Designing a minibinder against a fungal VPS28 domain

The target is a VPS28-domain-containing protein from Agaricomycetes, and the sequence shown may be just one domain of it. The site is a helical surface that mixes nonpolar, polar and charged side chains.

Target sequence: MLARTCDFQIPETGKWVAETTQSFITFMDALRLRMRAKDQLHPILQGLMTNYARFKASKDWEGRSRMVSWLITLNGMKASEELTEEQTRQLLFDVDYAYAEFFRSLSGDSDSKGGAT

Starting binder, 71 residues: SSARDRRIRRRVVDALYRVLADEYREEPMFSRDLERRLRREVDAVLRAQGIRASDELKDRIVRELEARLRQ

Computed backbone of the complex, before any changes:
Amino acid sequence: MLARTCDFQIPETGKWVAETTQSFITFMDALRLRMRAKDQLHPILQGLMTNYARFKASKDWEGRSRMVSWLITLNGMKASEELTEEQTRQLLFDVDYAYAEFFRSLSGDSDSKGGAT
Amino acid sequence: SSARDRRIRRRVVDALYRVLADEYREEPMFSRDLERRLRREVDAVLRAQGIRASDELKDRIVRELEARLRQ
């Protein structure tokens, strides 16, 4: 089996950042457009969390646990069951919180310098 | 109660497993602190759910989650 090689070099971190950013925005827009059904929201949030969790720093972020908590809530719902309007607003708030946390981590302003010796 | 604890365990394990399974499969050699990392994840999720759980329940959740990840 030939090992695949890629002449085109894409910054892998940049691609993950872009994909994760797009996933956040897509999910928040869906909520703003009043998508509320479990069977619509659960796959999108699951996909977002899969991308989001690839960032090792996310293991320390409060937003991660909030979004996993929403996955737990959605898991307990029937497929066609809808979030209430209050739940939808809270979910949007929690996802926006997680997005802001993610975005701030990209600036590195809280990065403790590990290269100093 | 025991029925409450089983419901909490099932729901937390299922949700965290779905988030973590692909990451673990791609990098199966986590640090030797895998159990500690899973405990932090479980603690954070329970806090976000507003669930108070005994250390025994948390230990069961972590053990079940670790076992599923290693399958």

All structures and binding effects described here are computed, and none is measured. Each round alters the best design so far, called the current lead, and is compared with it.

At the start, the binder's first helix sets Ala15, Leu16 and Val19 against target Ile72, Val68 and Met49, respectively. Its second helix adds nonpolar contact through Val45, hydrogen bonds through Gln49, and salt bridges through Arg40, Glu41 and Arg47.

Q: In round 1, after the A15F change, does predicted binding go down?

A: Yes, it goes down. Binder Ala15 rests against target Ile72, but with phenylalanine the complex cannot be modelled reliably. The ring may be too bulky for this spot, though there are no trustworthy new contacts to confirm it. The starting design remains the current lead.

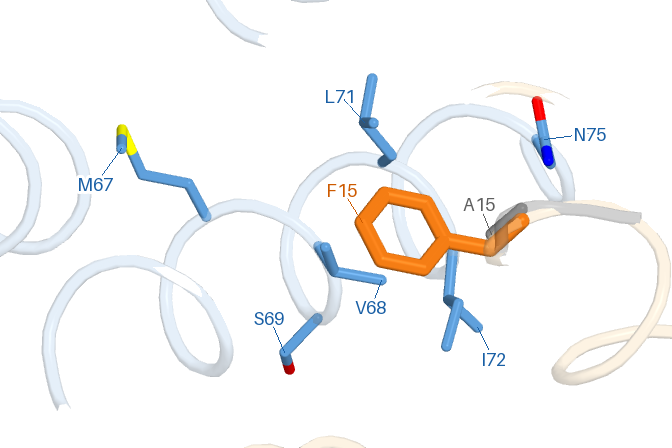
A15F, with the variant laid onto the earlier pose near target Val68, Leu71, Ile72 and Asn75; the old side chain is gray, the new one orange and the target's residues blue. Each close-up shows one of several predicted models, with close polar atoms joined by dashes; the description keeps to bonds found in a majority of the models.

Q: In round 2, is R40S a predicted improvement or a regression?

A: Neither; it performs on par. Binder Arg40 forms a salt bridge with target Asp60, which a short, neutral serine cannot do. The variant's placement is uncertain, but the level result suggests that the bridge contributes little. Arg40 stays.

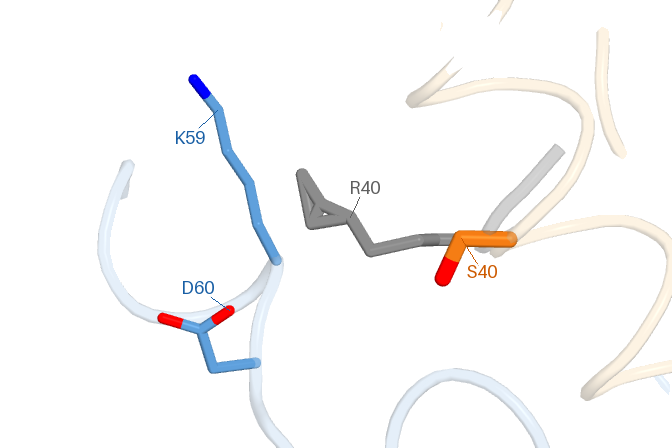
R40S beside target Lys59 and Asp60.

Q: In round 3, what would you expect E41D to do to binding strength, if anything?

A: Probably weaken it. Binder Glu41, in the second helix, pairs with target Arg64. Aspartate keeps the charge but is one carbon shorter, so it may reach less easily in this design. The variant has no dependable pose to check that against, and Glu41 stays.

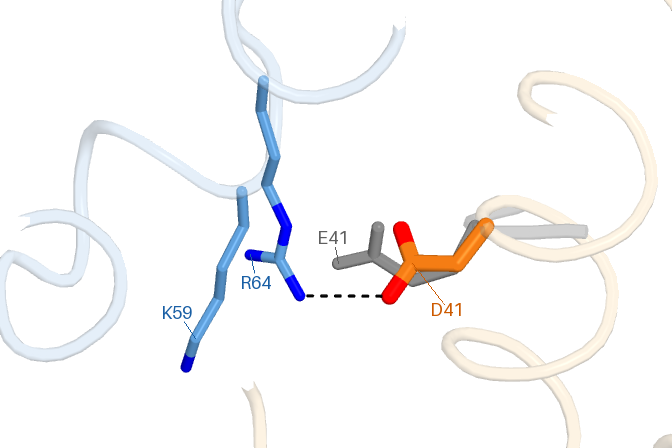
E41D beside target Lys59 and Arg64.

Q: In round 4, does Y24P lower predicted binding?

A: No, it raises it greatly. Binder Tyr24 sits in the loop after the first helix and has no consistent contact with the target. Proline there lies against target Arg54, while binder Asp22 gains a hydrogen bond to target Thr50 and binder Glu23 settles against target Ala53. Proline restricts the backbone, so it plausibly shapes the loop to bring this whole stretch onto the surface. This variant becomes the current lead.

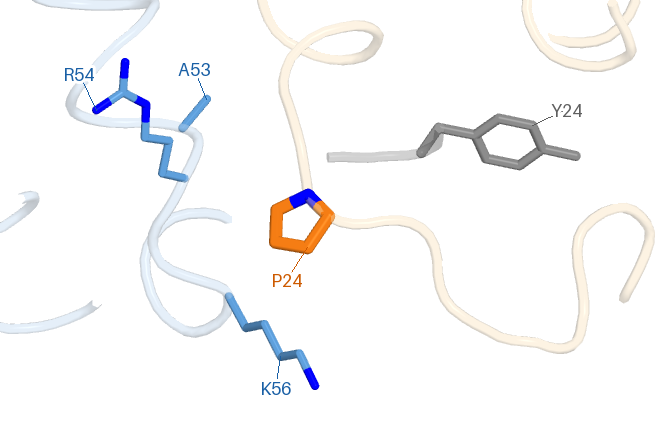
Y24P, with the old binder laid onto the new pose, near target Ala53, Arg54 and Lys56.

Q: In round 5, is A15V modelled as a step forward or back?

A: A step forward. Binder Ala15 reaches only target Ile72, whereas valine also meets Leu71 and Asn75. Taken with the phenylalanine result on the starting design, this suggests a largely nonpolar hollow with room for a small branched group but perhaps not a ring. Val15 joins Pro24 in the current lead.

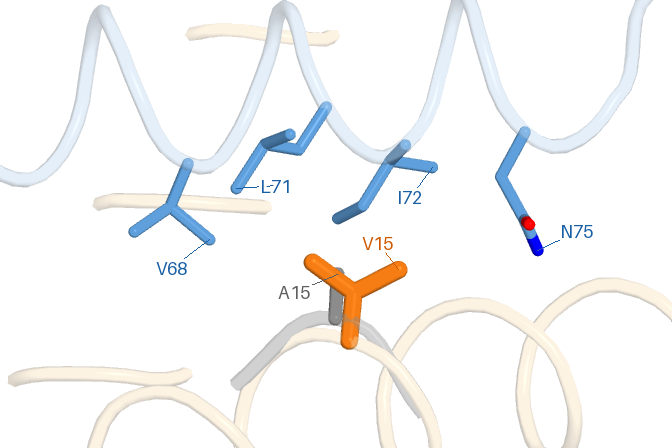
A15V among target Val68, Leu71, Ile72 and Asn75.

Q: In round 6, what effect on binding would you expect from A48D?

A: Probably a weakening. Binder Ala48, in the second helix, only grazes target Ser65 and Ser69. Aspartate adds a hydrogen bond to Ser65, but that may not repay the cost of drawing a charged group partly out of water. Ala48 is kept.

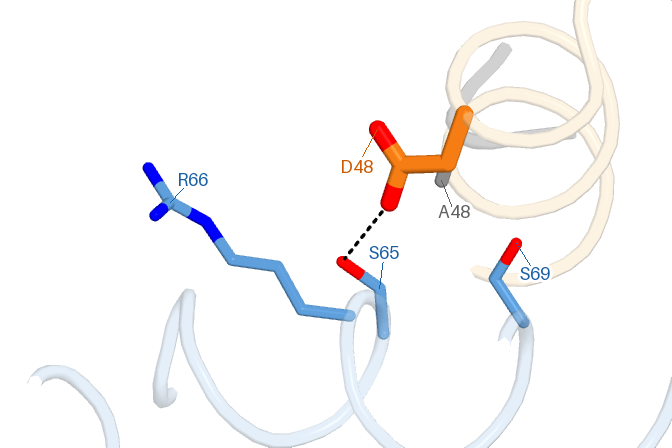
A48D near target Ser65, Arg66 and Ser69.

Q: In round 7, with Pro24 and Val15 in place, does E41D reduce predicted binding?

A: No, it stays level. Binder Glu41 both lies along target Arg64 and forms a salt bridge with it. Aspartate gives up the side-by-side contact but keeps the bridge, and binder Glu26 gains contact with target Lys56. The contrast with round 3 shows that a change can depend on the design around it. The current lead retains Glu41.

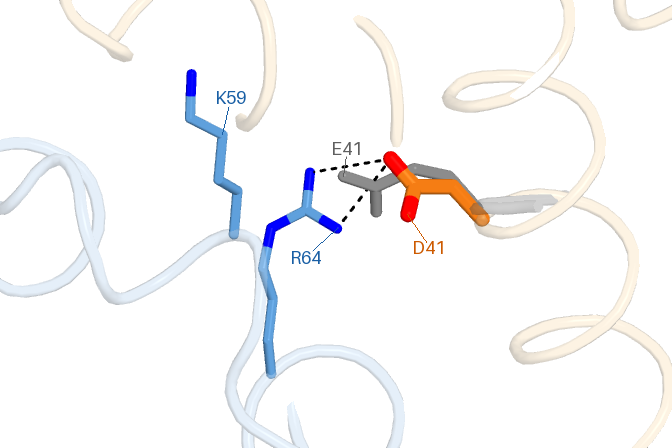
E41D next to target Lys59 and Arg64.

Q: In round 8, are D22S and R37K together a predicted improvement or a regression?

A: A regression. At the end of the binder's first helix, Ser22 keeps the contact with target Thr50 but loses the hydrogen bond that Asp22 makes. In the second helix, Arg37 leans on target Lys59, close to the like charges of both Lys59 and Arg64. Lysine loses that contact and remains near Arg64. Either loss could matter, and neither change is carried forward.

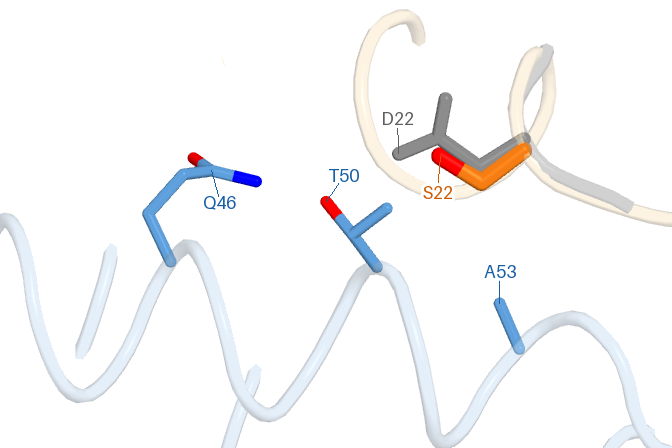
D22S near target Gln46, Thr50 and Ala53.

Q: In round 9, what would you expect R11E and D22S together to do to binding?

A: Probably strengthen it. In the binder's first helix, Arg11 brushes target Ile72 and Gly76, and glutamate brushes only Ile72. Binder Ser22 again touches target Thr50 without the hydrogen bond, and binder Glu26 gains contact with target Lys56.

Reversing the charge at position 11 might suit a site rich in lysine and arginine, but the contacts offer no clear explanation. Rounds 8 and 9 share D22S, which suggests that its partner matters, though no change in either pair is tested alone. Glu11 and Ser22 both enter the current lead.

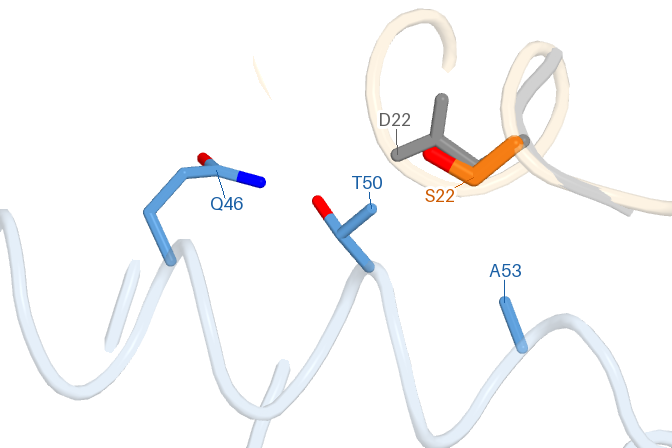
D22S beside target Gln46, Thr50 and Ala53.

Q: In round 10, does predicted binding fall after R37E?

A: Yes, it falls. Binder Arg37 rests on target Lys59 despite the nearby positive charge of target Arg64. Glutamate removes that repulsion but hardly reaches Lys59. Gains elsewhere do not compensate: binder Ser22 hydrogen-bonds to the backbone of target Thr50, Glu23 pairs with target Lys59, and Pro24 meets target Trp16. Both replacements tried at position 37 lose the close fit to Lys59, so arginine's reach and shape may matter more than its charge. Arg37 stays.

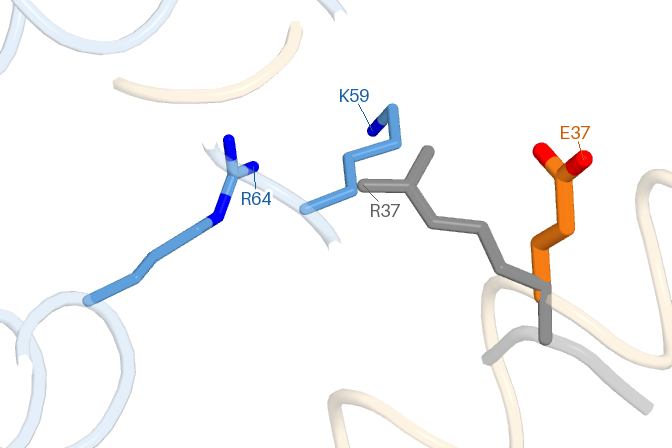
R37E near target Lys59 and Arg64.

Q: In round 11, is E56A modelled as better or worse than the current lead?

A: Neither; it is about equal. Binder position 56 lies in the third helix, and neither glutamate nor alanine there has lasting contact with the target, which fits the level result. The change is not adopted.

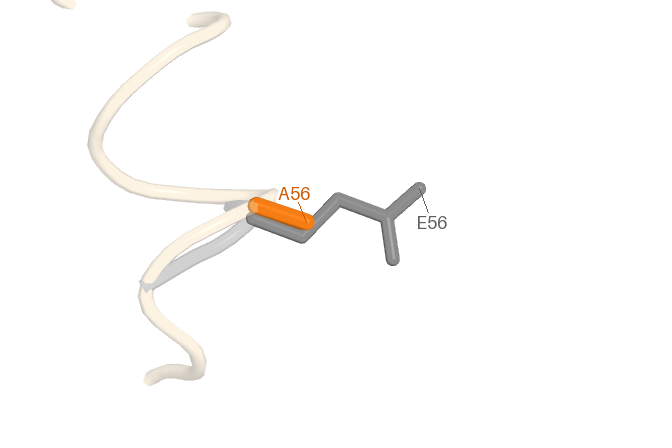
E56A, with no target residue close enough to be drawn.

Q: In round 12, how would you expect S22N to affect binding?

A: It probably weakens it. Binder Ser22 sits against target Thr50, while asparagine only skims Thr50 and Arg54. Binder Gln49 also loses its close fit to target Ser69, suggesting a wider shift. Size alone is an unlikely explanation, since the similarly sized aspartate fits against Thr50 in earlier leads. Ser22 is kept.

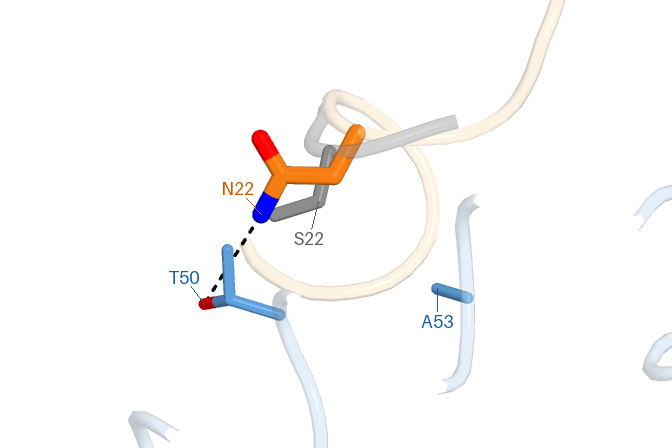
S22N near target Thr50 and Ala53.

Q: In round 13, does Q49A bring predicted binding down?

A: No, it holds steady. Binder Gln49, in the second helix, hydrogen-bonds to the backbone and side chain of target Ser69 and to Thr73, and lies against Ser69 and Ile72. Alanine keeps only the surface contact with Ser69. The hydrogen bonds may be worth little more than those the same groups can make with water. Gln49 stays.

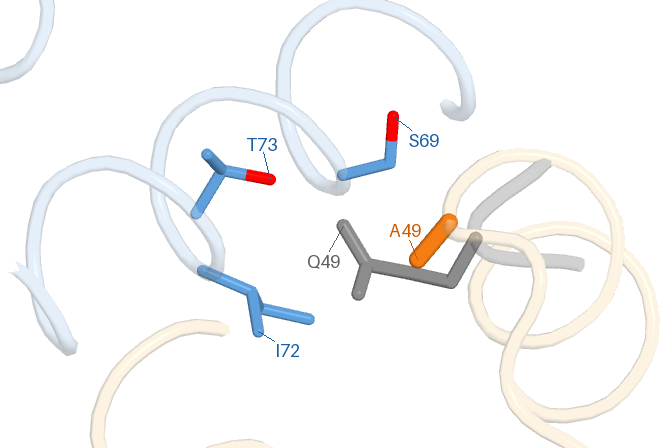
Q49A beside target Ser69, Ile72 and Thr73.

Q: In round 14, is Q49R a predicted gain or a loss?

A: Neither; it matches the current lead. Arginine reproduces the binder glutamine's hydrogen bonds to target Ser69 and Thr73 and its contact with Ser69 and Ile72. Binder Pro24 also picks up target Trp16. With short, long, neutral and charged side chains faring alike, position 49 appears tolerant. The current lead is unchanged.

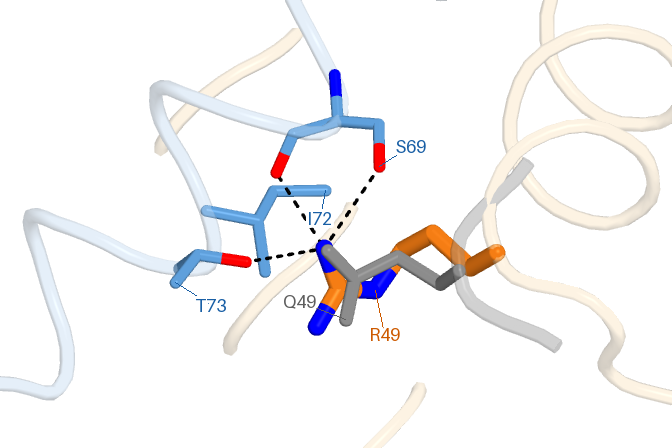
Q49R beside target Ser69, Ile72 and Thr73.

Q: In round 15, what would you expect V19S and A48Q together to do to binding?

A: Probably weaken it greatly. Binder Val19 makes a nonpolar contact with target Met49, which serine trades for a hydrogen bond to target Arg64. Where binder Ala48 lightly touches target Ser65 and Ser69, glutamine hydrogen-bonds to target Glu62 and presses on Arg66 and Ser69. Binder Val45 loses its fit to Ser65, and binder Gln49 its fit to Ser69.

Lost nonpolar contact and a displaced second helix are both plausible causes, and the pair does not separate them. Both changes are dropped.

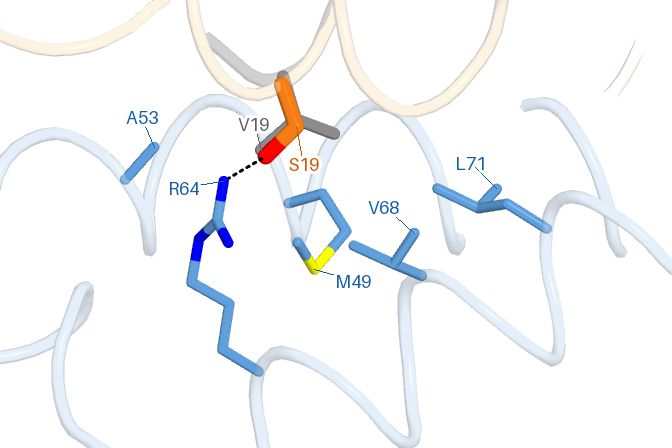
V19S among target Met49, Ala53, Arg64, Val68 and Leu71.

Q: In round 16, does V45E make predicted binding drop?

A: Yes, sharply. Binder Val45 nestles against target Ser65 and Val68. Glutamate lies against Val68 and Ile72 instead, and binder Gln49 loses its close fit and side-chain hydrogen bond to target Ser69. A charge on this nonpolar patch, with no opposite charge paired to it, is probably costly and may unseat the helix. Val45 stays.

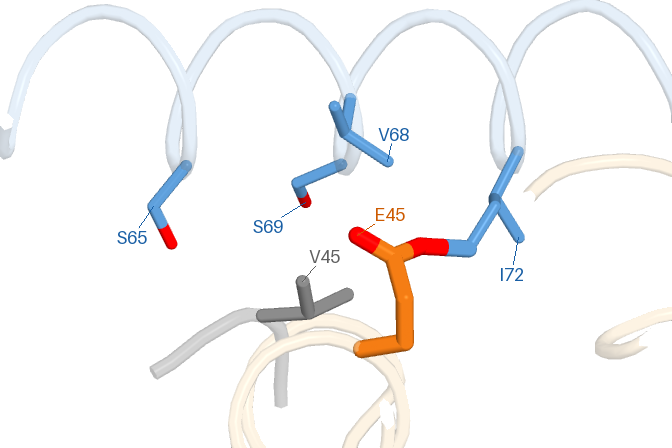
V45E among target Ser65, Val68, Ser69 and Ile72.

Q: In round 17, is D43E a predicted improvement or a regression?

A: Neither; the two are comparable. Binder position 43 is in the second helix, but neither acid engages the target consistently, and the charge is unchanged. Asp43 is retained.

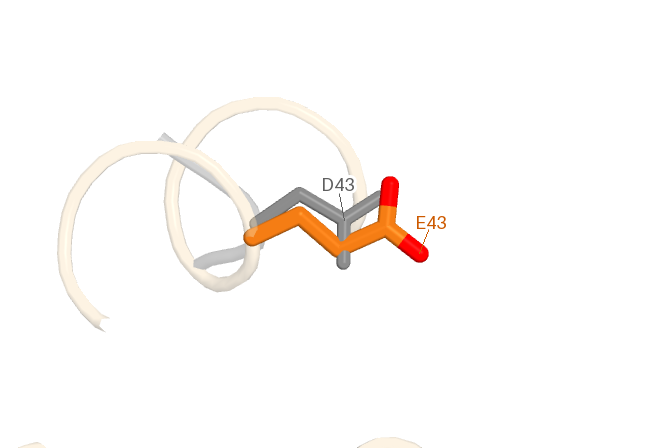
D43E, with no target residue near enough to be drawn.

The best design overall comes from round 9 and carries R11E, A15V, D22S and Y24P. Its predicted binding is far better than that of the start, and its interface is modelled with confidence.

Final binder: SSARDRRIRREVVDVLYRVLASEPREEPMFSRDLERRLRREVDAVLRAQGIRASDELKDRIVRELEARLRQ

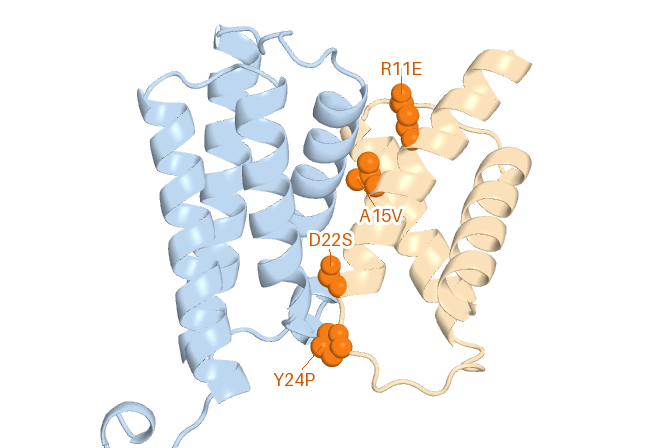
The whole final complex, with the target pale blue, the binder pale orange and the side chains that differ from the start as orange spheres.

For this target, the predictions favor compact nonpolar side chains at the heart of the interface: binder Val15 against target Leu71, Ile72 and Asn75, Val19 against target Met49, and Val45 against target Ser65 and Val68. They favor Pro24 beside target Arg54, with binder Ser22 against target Thr50 and the loop's Glu23 and Glu26 pairing with target Arg64 and Lys56. In the second helix they favor arginine at 37 against target Lys59 and alanine at 48, with an acid at 41 facing target Arg64. Glu11 is supported only in combination with Ser22, while binder positions 43, 49 and 56 tolerate the changes tried.

The predictions argue against a charge at binder position 45, phenylalanine at 15, asparagine at 22, glutamate at 37, aspartate at 48, and the pairing of serine at 19 with glutamine at 48. Overall, they favor a close fit to the target's surface over extra hydrogen bonds.